The target was the human DNA-binding protein SATB2, represented by a short segment of its sequence. The binder, a nanobody, addressed a mostly helical site where hydrophobic side chains lay among polar and acidic ones.

Target sequence: GSSGSSGPRSRTKISLEALGILQSFIHDVGLYPDQEAIHTLSAQLDLPKHTIIKFFQNQRYHVKHSGPSSG

Starting nanobody: EVQLQASGGGLVQAGGSLRLSCAASGSGLRTYPMAWYRQSPGKERELVAKSYGGVNKEADSVKGRFTISNDAAKNTVDLQMNSLKPEDTAVYYCNALYSALVGGKRVGSAVWGQGTQVTVSS

The predicted pose of the binder on its target:
């Protein structure tokens, strides 16, 4: 058998550029995007909306669990 | 409410230059992540350049010819277009992501400007 790319299951398509845009959104705008913001991010990053939604859910979770514990 | 005003489009000969400008206005003006997109006839809208948190990036198709610059204090973003080619002909749109207080909560949203036509002739 020939596995051309040796593993089509790769999920590393989230580019550093896309991550940077999402981090800039959090810094400048916040953790609570509405439908319009999610639409815009999806188009800018060429990512499914559910991926964007999940990213922000994870970020909100991490913020709550890693708050100012290292005061 | 945030509004975007795009300007600077027009007709220019190949090899020429244009400078597009996009200004964000509205109550509670703040620094916004802003970007330029374009849409050519028969094609989908594509990202041309973005300016987020002091990081400026241009798309590979225009790298070296277009330069995005922003003034975060004034909430403007400009696109300097040099060495224009007929394939740069498109409607150029600016876009901003912004935050607003809704019921006391910070909510992130987005706004698009009206397009400005850029036409590059031979």
């Amino acid at each position: 058998g020939s596995s051309g790319s040796s593993g089509p299951r790769s999920r590393t398509k989230i580019s550093l550029e896309a991550l940077g845009i999402l981090q800039s959104f959090i810094h400048d705008v916040g953790l609570y995007p509405d439908q319009e913001a999610i639409h815009t991010l999806s188009a800018q990053l060429d990512l499914p909306k559910h991926t964007i939604i999940k990213f922000f859910q994870n970020q909100r979770y991490h913020v709550k669990h890693s708050g100012p514990s290292s005061g | 409410e945030v509004q975007l005003q795009a300007s600077g489009g027009g007709l220019v000969q190949a090899g020429g230059s244009l400078r597009l400008s996009c200004a964000a206005s509205g109550s509670g003006l703040r620094t916004y992540p802003m970007a330029w997109y374009r849409q050519s006839p028969g094609k989908e809208r594509e990202l041309v350049a973005k300016s987020y948190g002091g990081v400026n990036k241009e798309a590979d198709s225009v790298k070296g010819r277009f330069t995005i610059s922003n003034d975060a204090a004034k909430n403007t973003v400009d696109l300097q277009m040099n060495s224009l080619k007929p394939e740069d002909t498109a409607v150029y749109y600016c876009n901003a992501l912004y935050s607003a207080l809704v019921g006391g909560k910070r909510v992130g949203s987005a706004v698009w400007g009206q397009g400005t036509q850029v036409t590059v002739s031979s």

Numbering runs sequentially along each chain, without an antibody numbering scheme. All structures and binding effects described here were computed, and none was measured in a laboratory.

In the starting model, the binder's CDR3 loop supplied most of the interface through Leu97, Ser99 and the stretch from Val107 to Ala110. In CDR2, Lys50 formed a salt bridge with target Glu17, and Tyr52 rested on target Ile21 and Ser24. Each variant carried one binder mutation and was compared with the incumbent, the best design up to that point.

## Position 108, tyrosine

Mutating glycine 108 to tyrosine in CDR3 was predicted to destabilize the complex. The glycine had formed backbone hydrogen bonds with target Tyr32 and Asp34, whereas the variant could not be placed reliably. A bulky, rigid ring may not have fitted where the two backbones approached so closely.

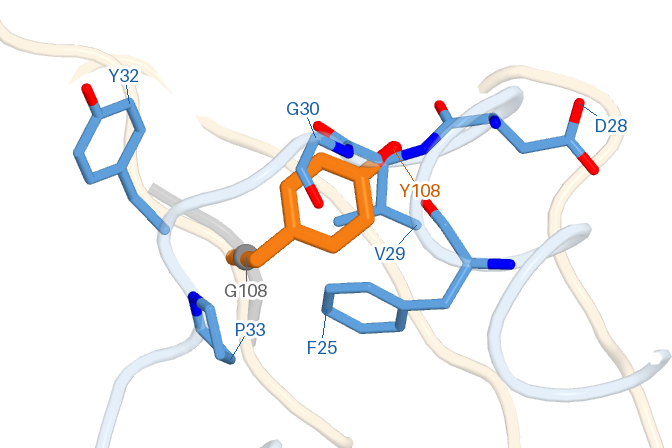
Glycine 108 to tyrosine, overlaid on the incumbent's pose, with the old residue gray, the new one orange and target residues including Val29, Tyr32 and Pro33 blue. The close-ups each come from a single predicted structure, whose polar contacts are dashed; only those that persist from model to model count as bonds in the text.

## Position 100, valine

Alanine 100 to valine had a neutral predicted effect, so the starting design stayed in place. Neither side chain at this CDR3 position touched the target consistently, which probably left the extra hydrophobic surface with nothing to bury.

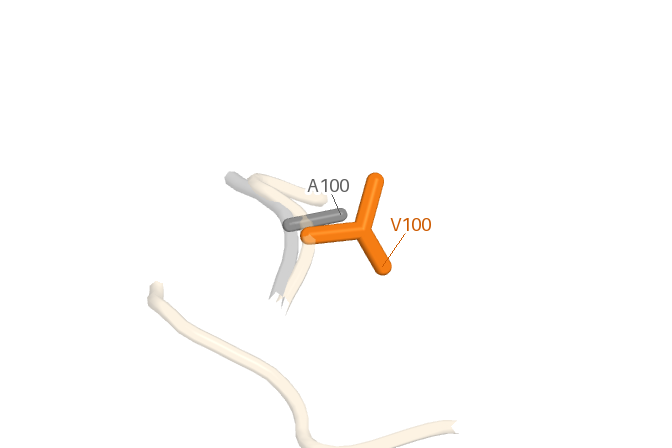
Alanine 100 to valine, with no target residue near enough to show.

## Position 97, lysine

The predicted effect of leucine 97 to lysine was negative. This CDR3 leucine had nestled against target Phe25, Ala37, Thr40 and Leu41, and with lysine no dependable binding arrangement emerged. Burying a charge in that largely nonpolar patch would likely be costly.

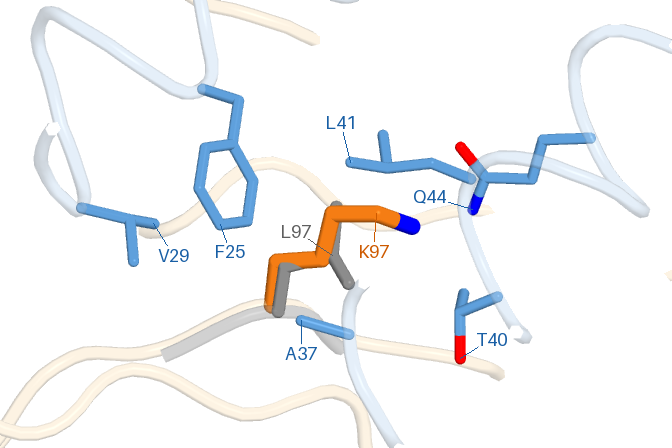
Leucine 97 to lysine, overlaid on the incumbent's pose near target Phe25, Ala37, Thr40 and Leu41.

## Position 110, lysine

Alanine 110 to lysine, also in CDR3, was predicted to destabilize the complex. Alanine had sat against target Glu36 and Thr40, while the variant's position on the target was uncertain. A lysine beside a glutamate looks attractive, but the space may have suited only a short side chain.

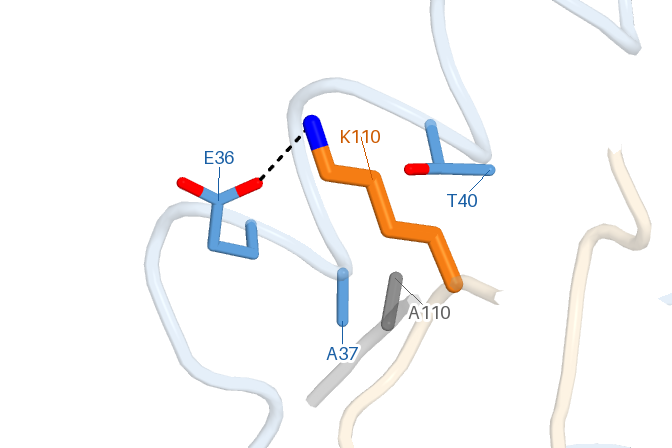
Alanine 110 to lysine beside target Glu36, Ala37 and Thr40.

## Position 108, leucine

Glycine 108 to leucine left predicted stability essentially unchanged and was not kept. The backbone hydrogen bonds to target Tyr32 and Asp34 survived, and the leucine reached target Val29, Pro33 and Ala37. Elsewhere, binder Pro33, Val55 and Val107 picked up target Phe25, Glu17 and Tyr32, respectively. Glycine was evidently not essential, although the contacts did not explain why the added packing brought no gain.

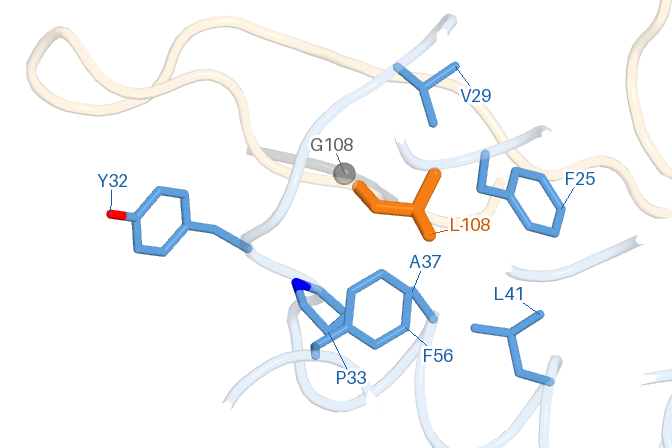
Glycine 108 to leucine among target Val29, Tyr32, Pro33 and Ala37.

## Position 99, lysine

For serine 99 to lysine, the predicted effect was neutral, and serine stayed. Both residues leaned on target Val29 from CDR3. The lysine formed no salt bridge with nearby target Asp28, so its charge apparently contributed little.

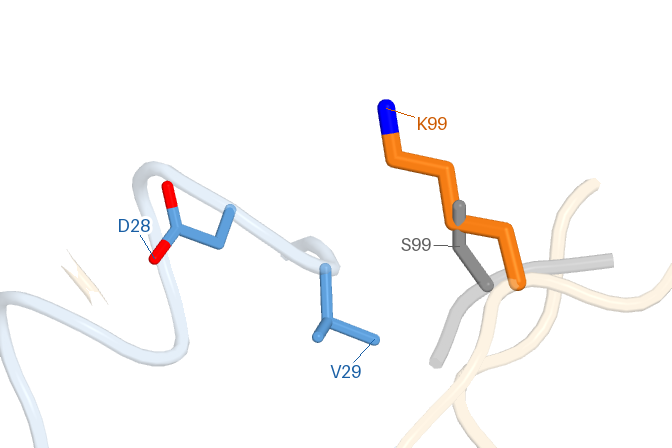
Serine 99 to lysine near target Asp28 and Val29.

## Position 106, valine

Changing arginine 106 to valine made no appreciable difference to predicted stability, leaving the incumbent standing. The CDR3 arginine had only grazed target Asp28, Val29 and Tyr32, and valine still brushed the latter two. Binder Tyr52 gained contact with target Gln44. So peripheral an arginine probably had little to lose.

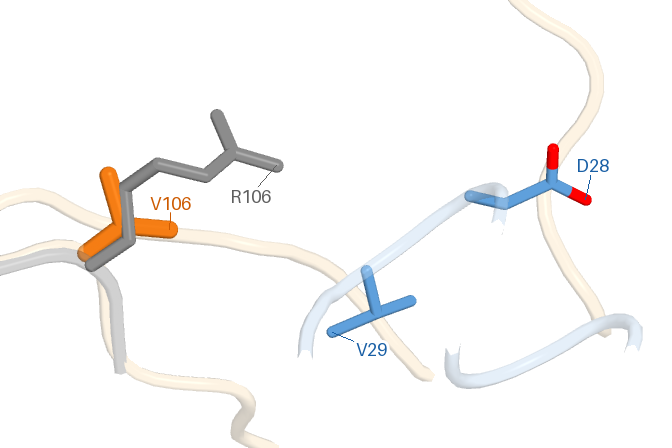
Arginine 106 to valine near target Asp28 and Val29.

## Position 97, aspartate

Leucine 97 to aspartate had a negative predicted effect. Leucine's fit against target Phe25, Ala37, Thr40 and Leu41 again gave way to an unresolved binding mode. With both charge signs disfavored, the likeliest reading was that this patch needed a hydrophobic partner.

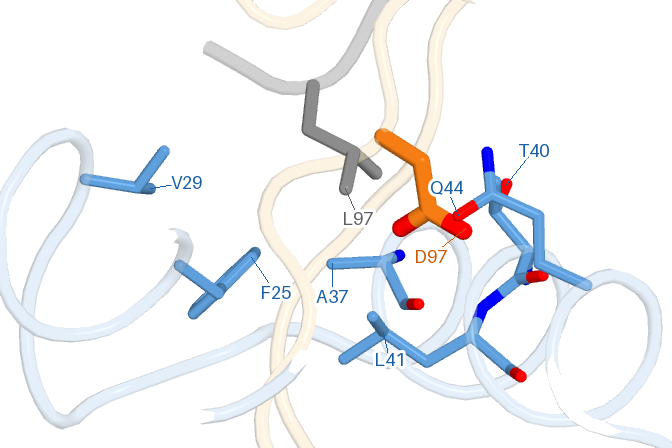
Leucine 97 to aspartate, overlaid on the incumbent's pose near target Phe25, Ala37, Thr40 and Leu41.

## Position 108, arginine

Glycine 108 to arginine was predicted to destabilize the complex. No trustworthy arrangement replaced the one in which glycine had paired with the backbone of target Tyr32 and Asp34. Since leucine had been tolerated and tyrosine had not, the spot seemed to accept a moderate aliphatic group but to resist larger, more polar ones.

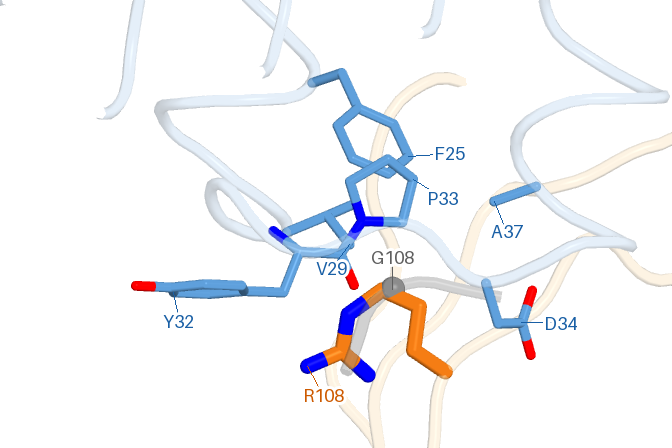
Glycine 108 to arginine, overlaid on the incumbent's pose near target Val29, Tyr32, Pro33 and Asp34.

## Position 54, threonine

Glycine 54 to threonine, in CDR2, was predicted to stabilize the complex greatly, and this variant became the incumbent. Glycine had made no lasting contact, and threonine only skimmed target Glu17, but the whole nanobody shifted. In CDR1, Arg30 gained packing and a salt bridge with target Asp28, and the binder's Tyr32 settled on target Ser24. In CDR3, Ser99 left target Val29, and Gly108 lost its backbone hydrogen bonds to target Tyr32 and Asp34.

The threonine's own contact hardly explained such a gain. Replacing a flexible glycine may have restricted CDR2 and favored an orientation that brought CDR1 into play.

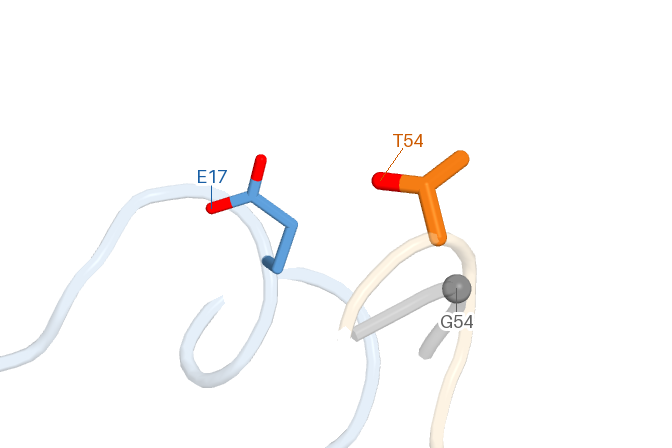
Glycine 54 to threonine near target Glu17, with the previous binder overlaid on the new pose.

## Position 33, serine

With proline 33 to serine added in CDR1, the predicted effect was positive, and the double mutant took over as incumbent. Proline had lain against target Ile21, Gln44 and Leu45. Serine kept only Gln44, but now hydrogen bonded to it as well. Unlike proline, serine offers a hydroxyl and a backbone NH, and satisfying the glutamine plausibly outweighed the lost hydrophobic packing.

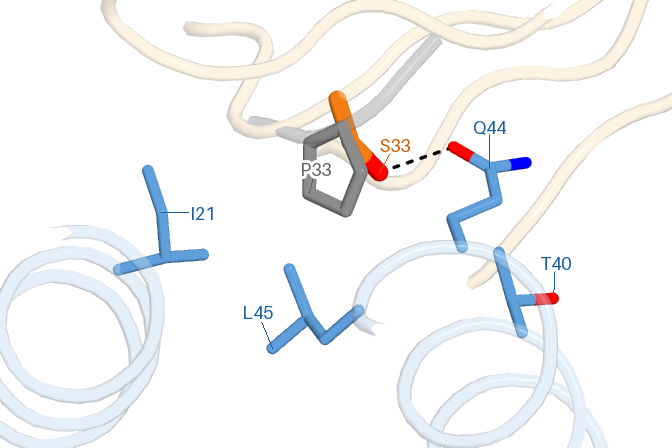
Proline 33 to serine beside target Ile21, Gln44 and Leu45.

## Position 56, arginine

Asparagine 56 to arginine was predicted neither to stabilize nor to destabilize the complex, and it was dropped. This CDR2 position had no persistent target contact before or after. Adding positive charge near an acidic site apparently achieved little without a partner in reach.

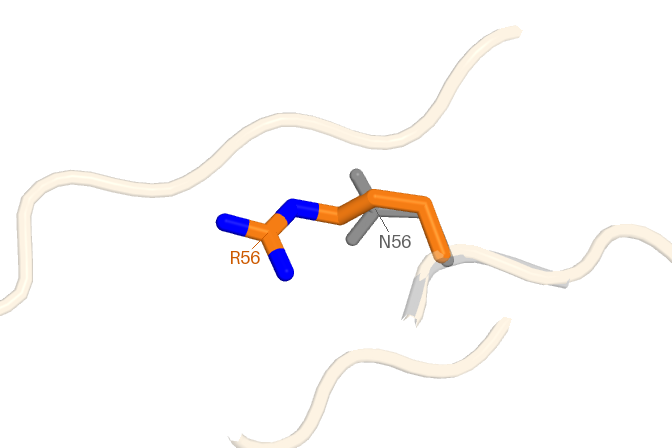
Asparagine 56 to arginine, with no target residue close enough to appear.

## Position 102, isoleucine

The predicted effect of valine 102 to isoleucine was negligible, so valine remained. Neither residue engaged the target steadily from this part of CDR3, consistent with an extra methylene going unnoticed.

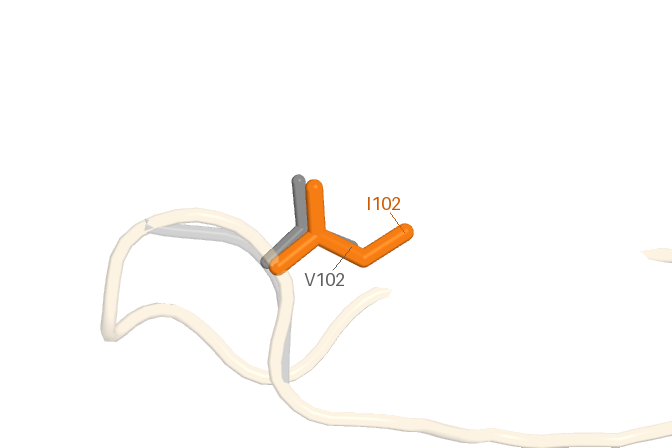
Valine 102 to isoleucine, with no target residue within drawing range.

## Position 32, phenylalanine

Mutating the binder's tyrosine 32 to phenylalanine had a neutral predicted effect and did not displace the incumbent. The CDR1 ring still covered target Ser24, Phe25 and Asp28, but the hydrogen bond to Asp28 disappeared with the hydroxyl. Binder Ser99 gained packing and a hydrogen bond with that aspartate, possibly compensating. The hydroxyl therefore looked dispensable.

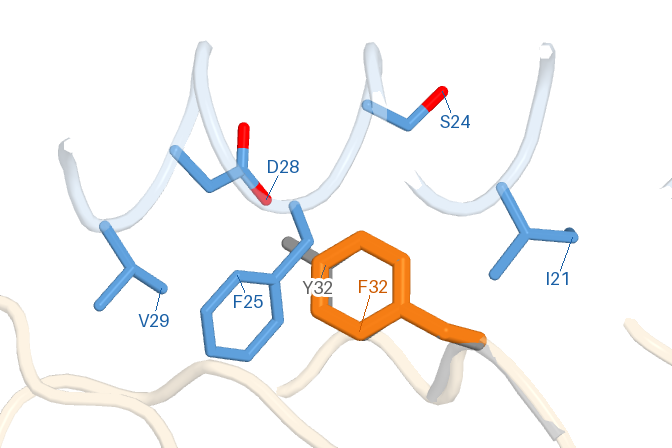
Binder tyrosine 32 to phenylalanine against target Ser24, Phe25 and Asp28.

## Position 35, glycine

Predicted stability held roughly level with alanine 35 to glycine, which was not carried forward. Removing this CDR1 methyl reduced packing on target Gln44 to a glancing touch, and binder Leu97 lost target Thr40. Those contacts seemed individually expendable.

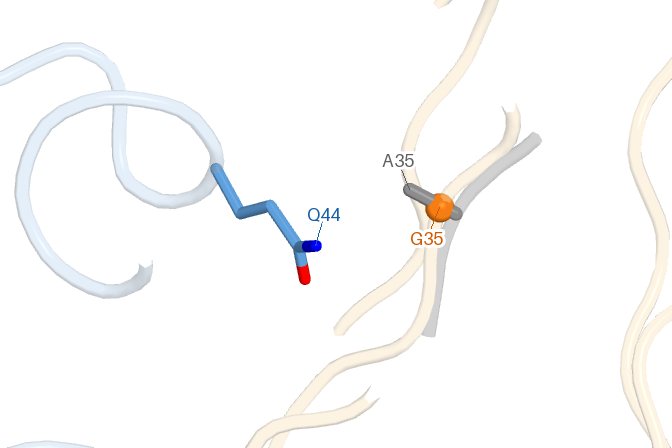
Alanine 35 to glycine next to target Gln44.

## Position 54, serine

Threonine 54 to serine gave a neutral predicted effect, and threonine was retained. In the current incumbent, threonine hydrogen bonded to target Glu17 through its backbone, and serine also formed a hydrogen bond to that glutamate. This suggested that the earlier gain over glycine did not depend on threonine's methyl branch.

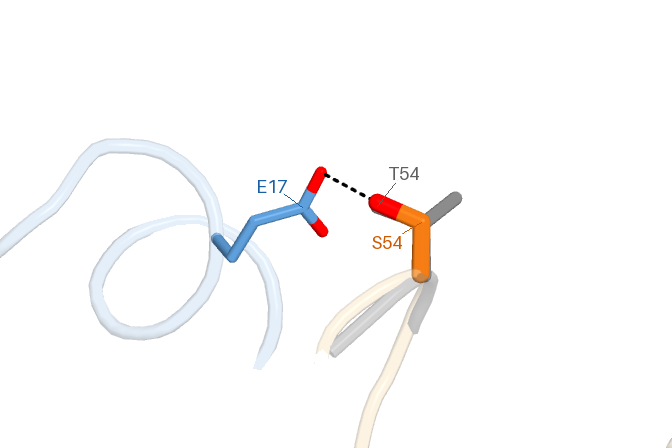
Threonine 54 to serine next to target Glu17.

## Position 109, tyrosine

Serine 109 to tyrosine was predicted to destabilize the complex severely. The CDR3 serine had hydrogen bonded to target Asp34, whereas tyrosine held no consistent contact. A new backbone hydrogen bond between binder Asn95 and target Gln44 did not make up for it. Both residues carry a hydroxyl, but tyrosine's probably projected too far to meet the aspartate.

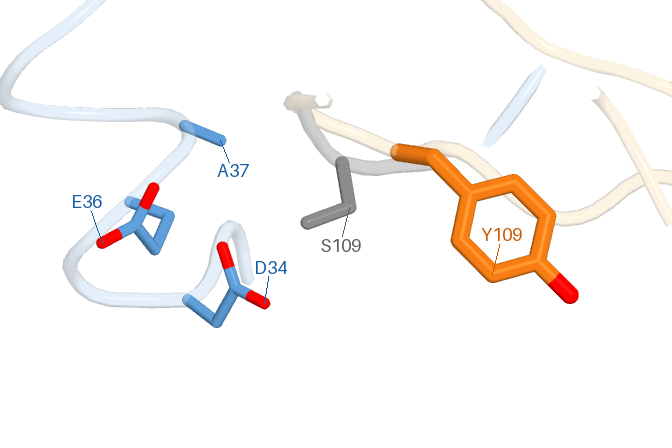
Serine 109 to tyrosine near target Asp34, Glu36 and Ala37.

## Position 32, proline

For the binder's tyrosine 32 to proline, the predicted effect was strongly negative. Proline touched target Asp28 and Val29, giving up Ser24, Phe25 and the hydrogen bond to Asp28. Binder Ser33 and Ala35 also lost their packing on target Gln44, and Met34 lost its backbone hydrogen bond there. New hydrogen bonds from binder Lys50 and Gly108 to the backbone of target Gln44 and Asp34, respectively, did not compensate.

Because phenylalanine had been tolerated, the likely causes were the missing aromatic ring and proline's distortion of CDR1, which this variant could not separate.

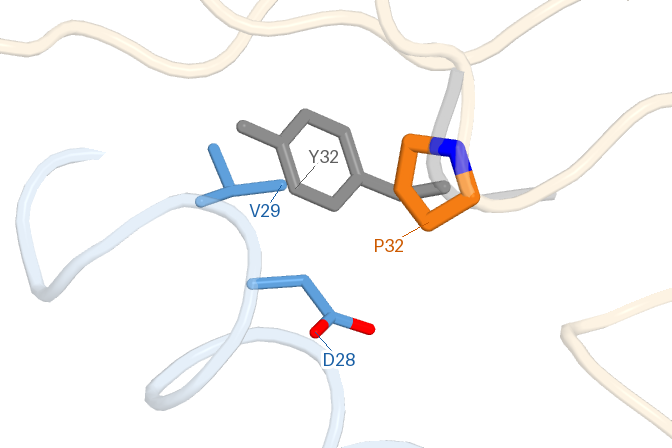
Binder tyrosine 32 to proline near target Asp28 and Val29, with the previous binder overlaid on the new pose.

## Position 52, leucine

Tyrosine 52 to leucine, in CDR2, barely altered predicted stability and was not adopted. Leucine kept contact with target Ile21, Gln44 and Leu45 but no longer reached Glu17. Binder Lys50 moved its hydrogen bond from the backbone of target Ala43 to that of Gln44, while binder Ser33 lost its packing and Met34 its backbone hydrogen bond with Gln44. Hydrophobic coverage seemed to matter more here than aromaticity.

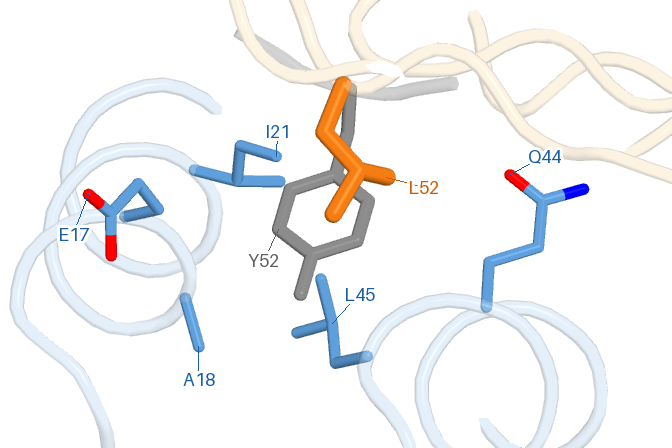
Tyrosine 52 to leucine near target Glu17, Ile21, Gln44 and Leu45.

The best design overall combined glycine 54 to threonine with proline 33 to serine. It was predicted to form a much more stable complex than the starting nanobody, although confidence in its modelled interface was only moderate.

Final nanobody: EVQLQASGGGLVQAGGSLRLSCAASGSGLRTYSMAWYRQSPGKERELVAKSYGTVNKEADSVKGRFTISNDAAKNTVDLQMNSLKPEDTAVYYCNALYSALVGGKRVGSAVWGQGTQVTVSS

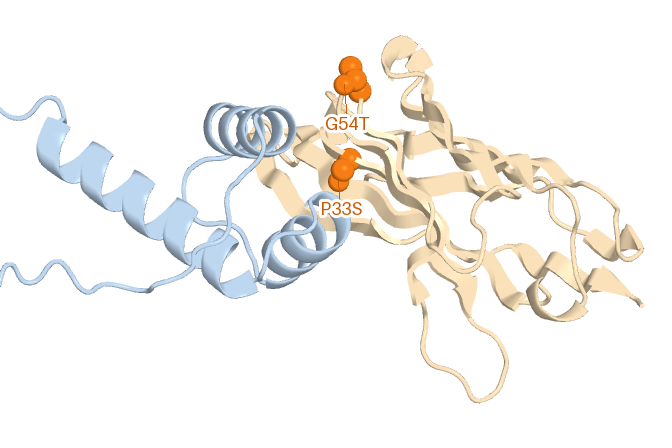
The final complex, with the target pale blue, the binder pale orange and the mutated side chains Ser33 and Thr54 as orange spheres.

Taken together, the predictions favored hydrophobic anchors surrounded by short polar side chains. On the binder, they favored leucine at 97 against target Phe25, Ala37, Thr40 and Leu41, an aromatic ring at 32 over target Ser24, Phe25 and Asp28, and tyrosine or leucine at 52 on target Ile21 and Leu45. Small hydroxyl residues suited position 33 facing target Gln44, position 54 facing target Glu17 and position 109 facing target Asp34. The final model also had binder Arg30 salt-bridged to target Asp28, and binder Lys50 and Lys57 to target Asp46, though none of these was mutated.

The predictions disfavored either charge at binder position 97, proline at 32 and tyrosine at 109, along with lysine at 110 and tyrosine or arginine at 108, as tested in the starting pose. They favored keeping that end of CDR3 compact and placing small hydrogen-bonding groups in CDR1 and CDR2, and gave no reward for extra bulk or charge that found no partner on the target.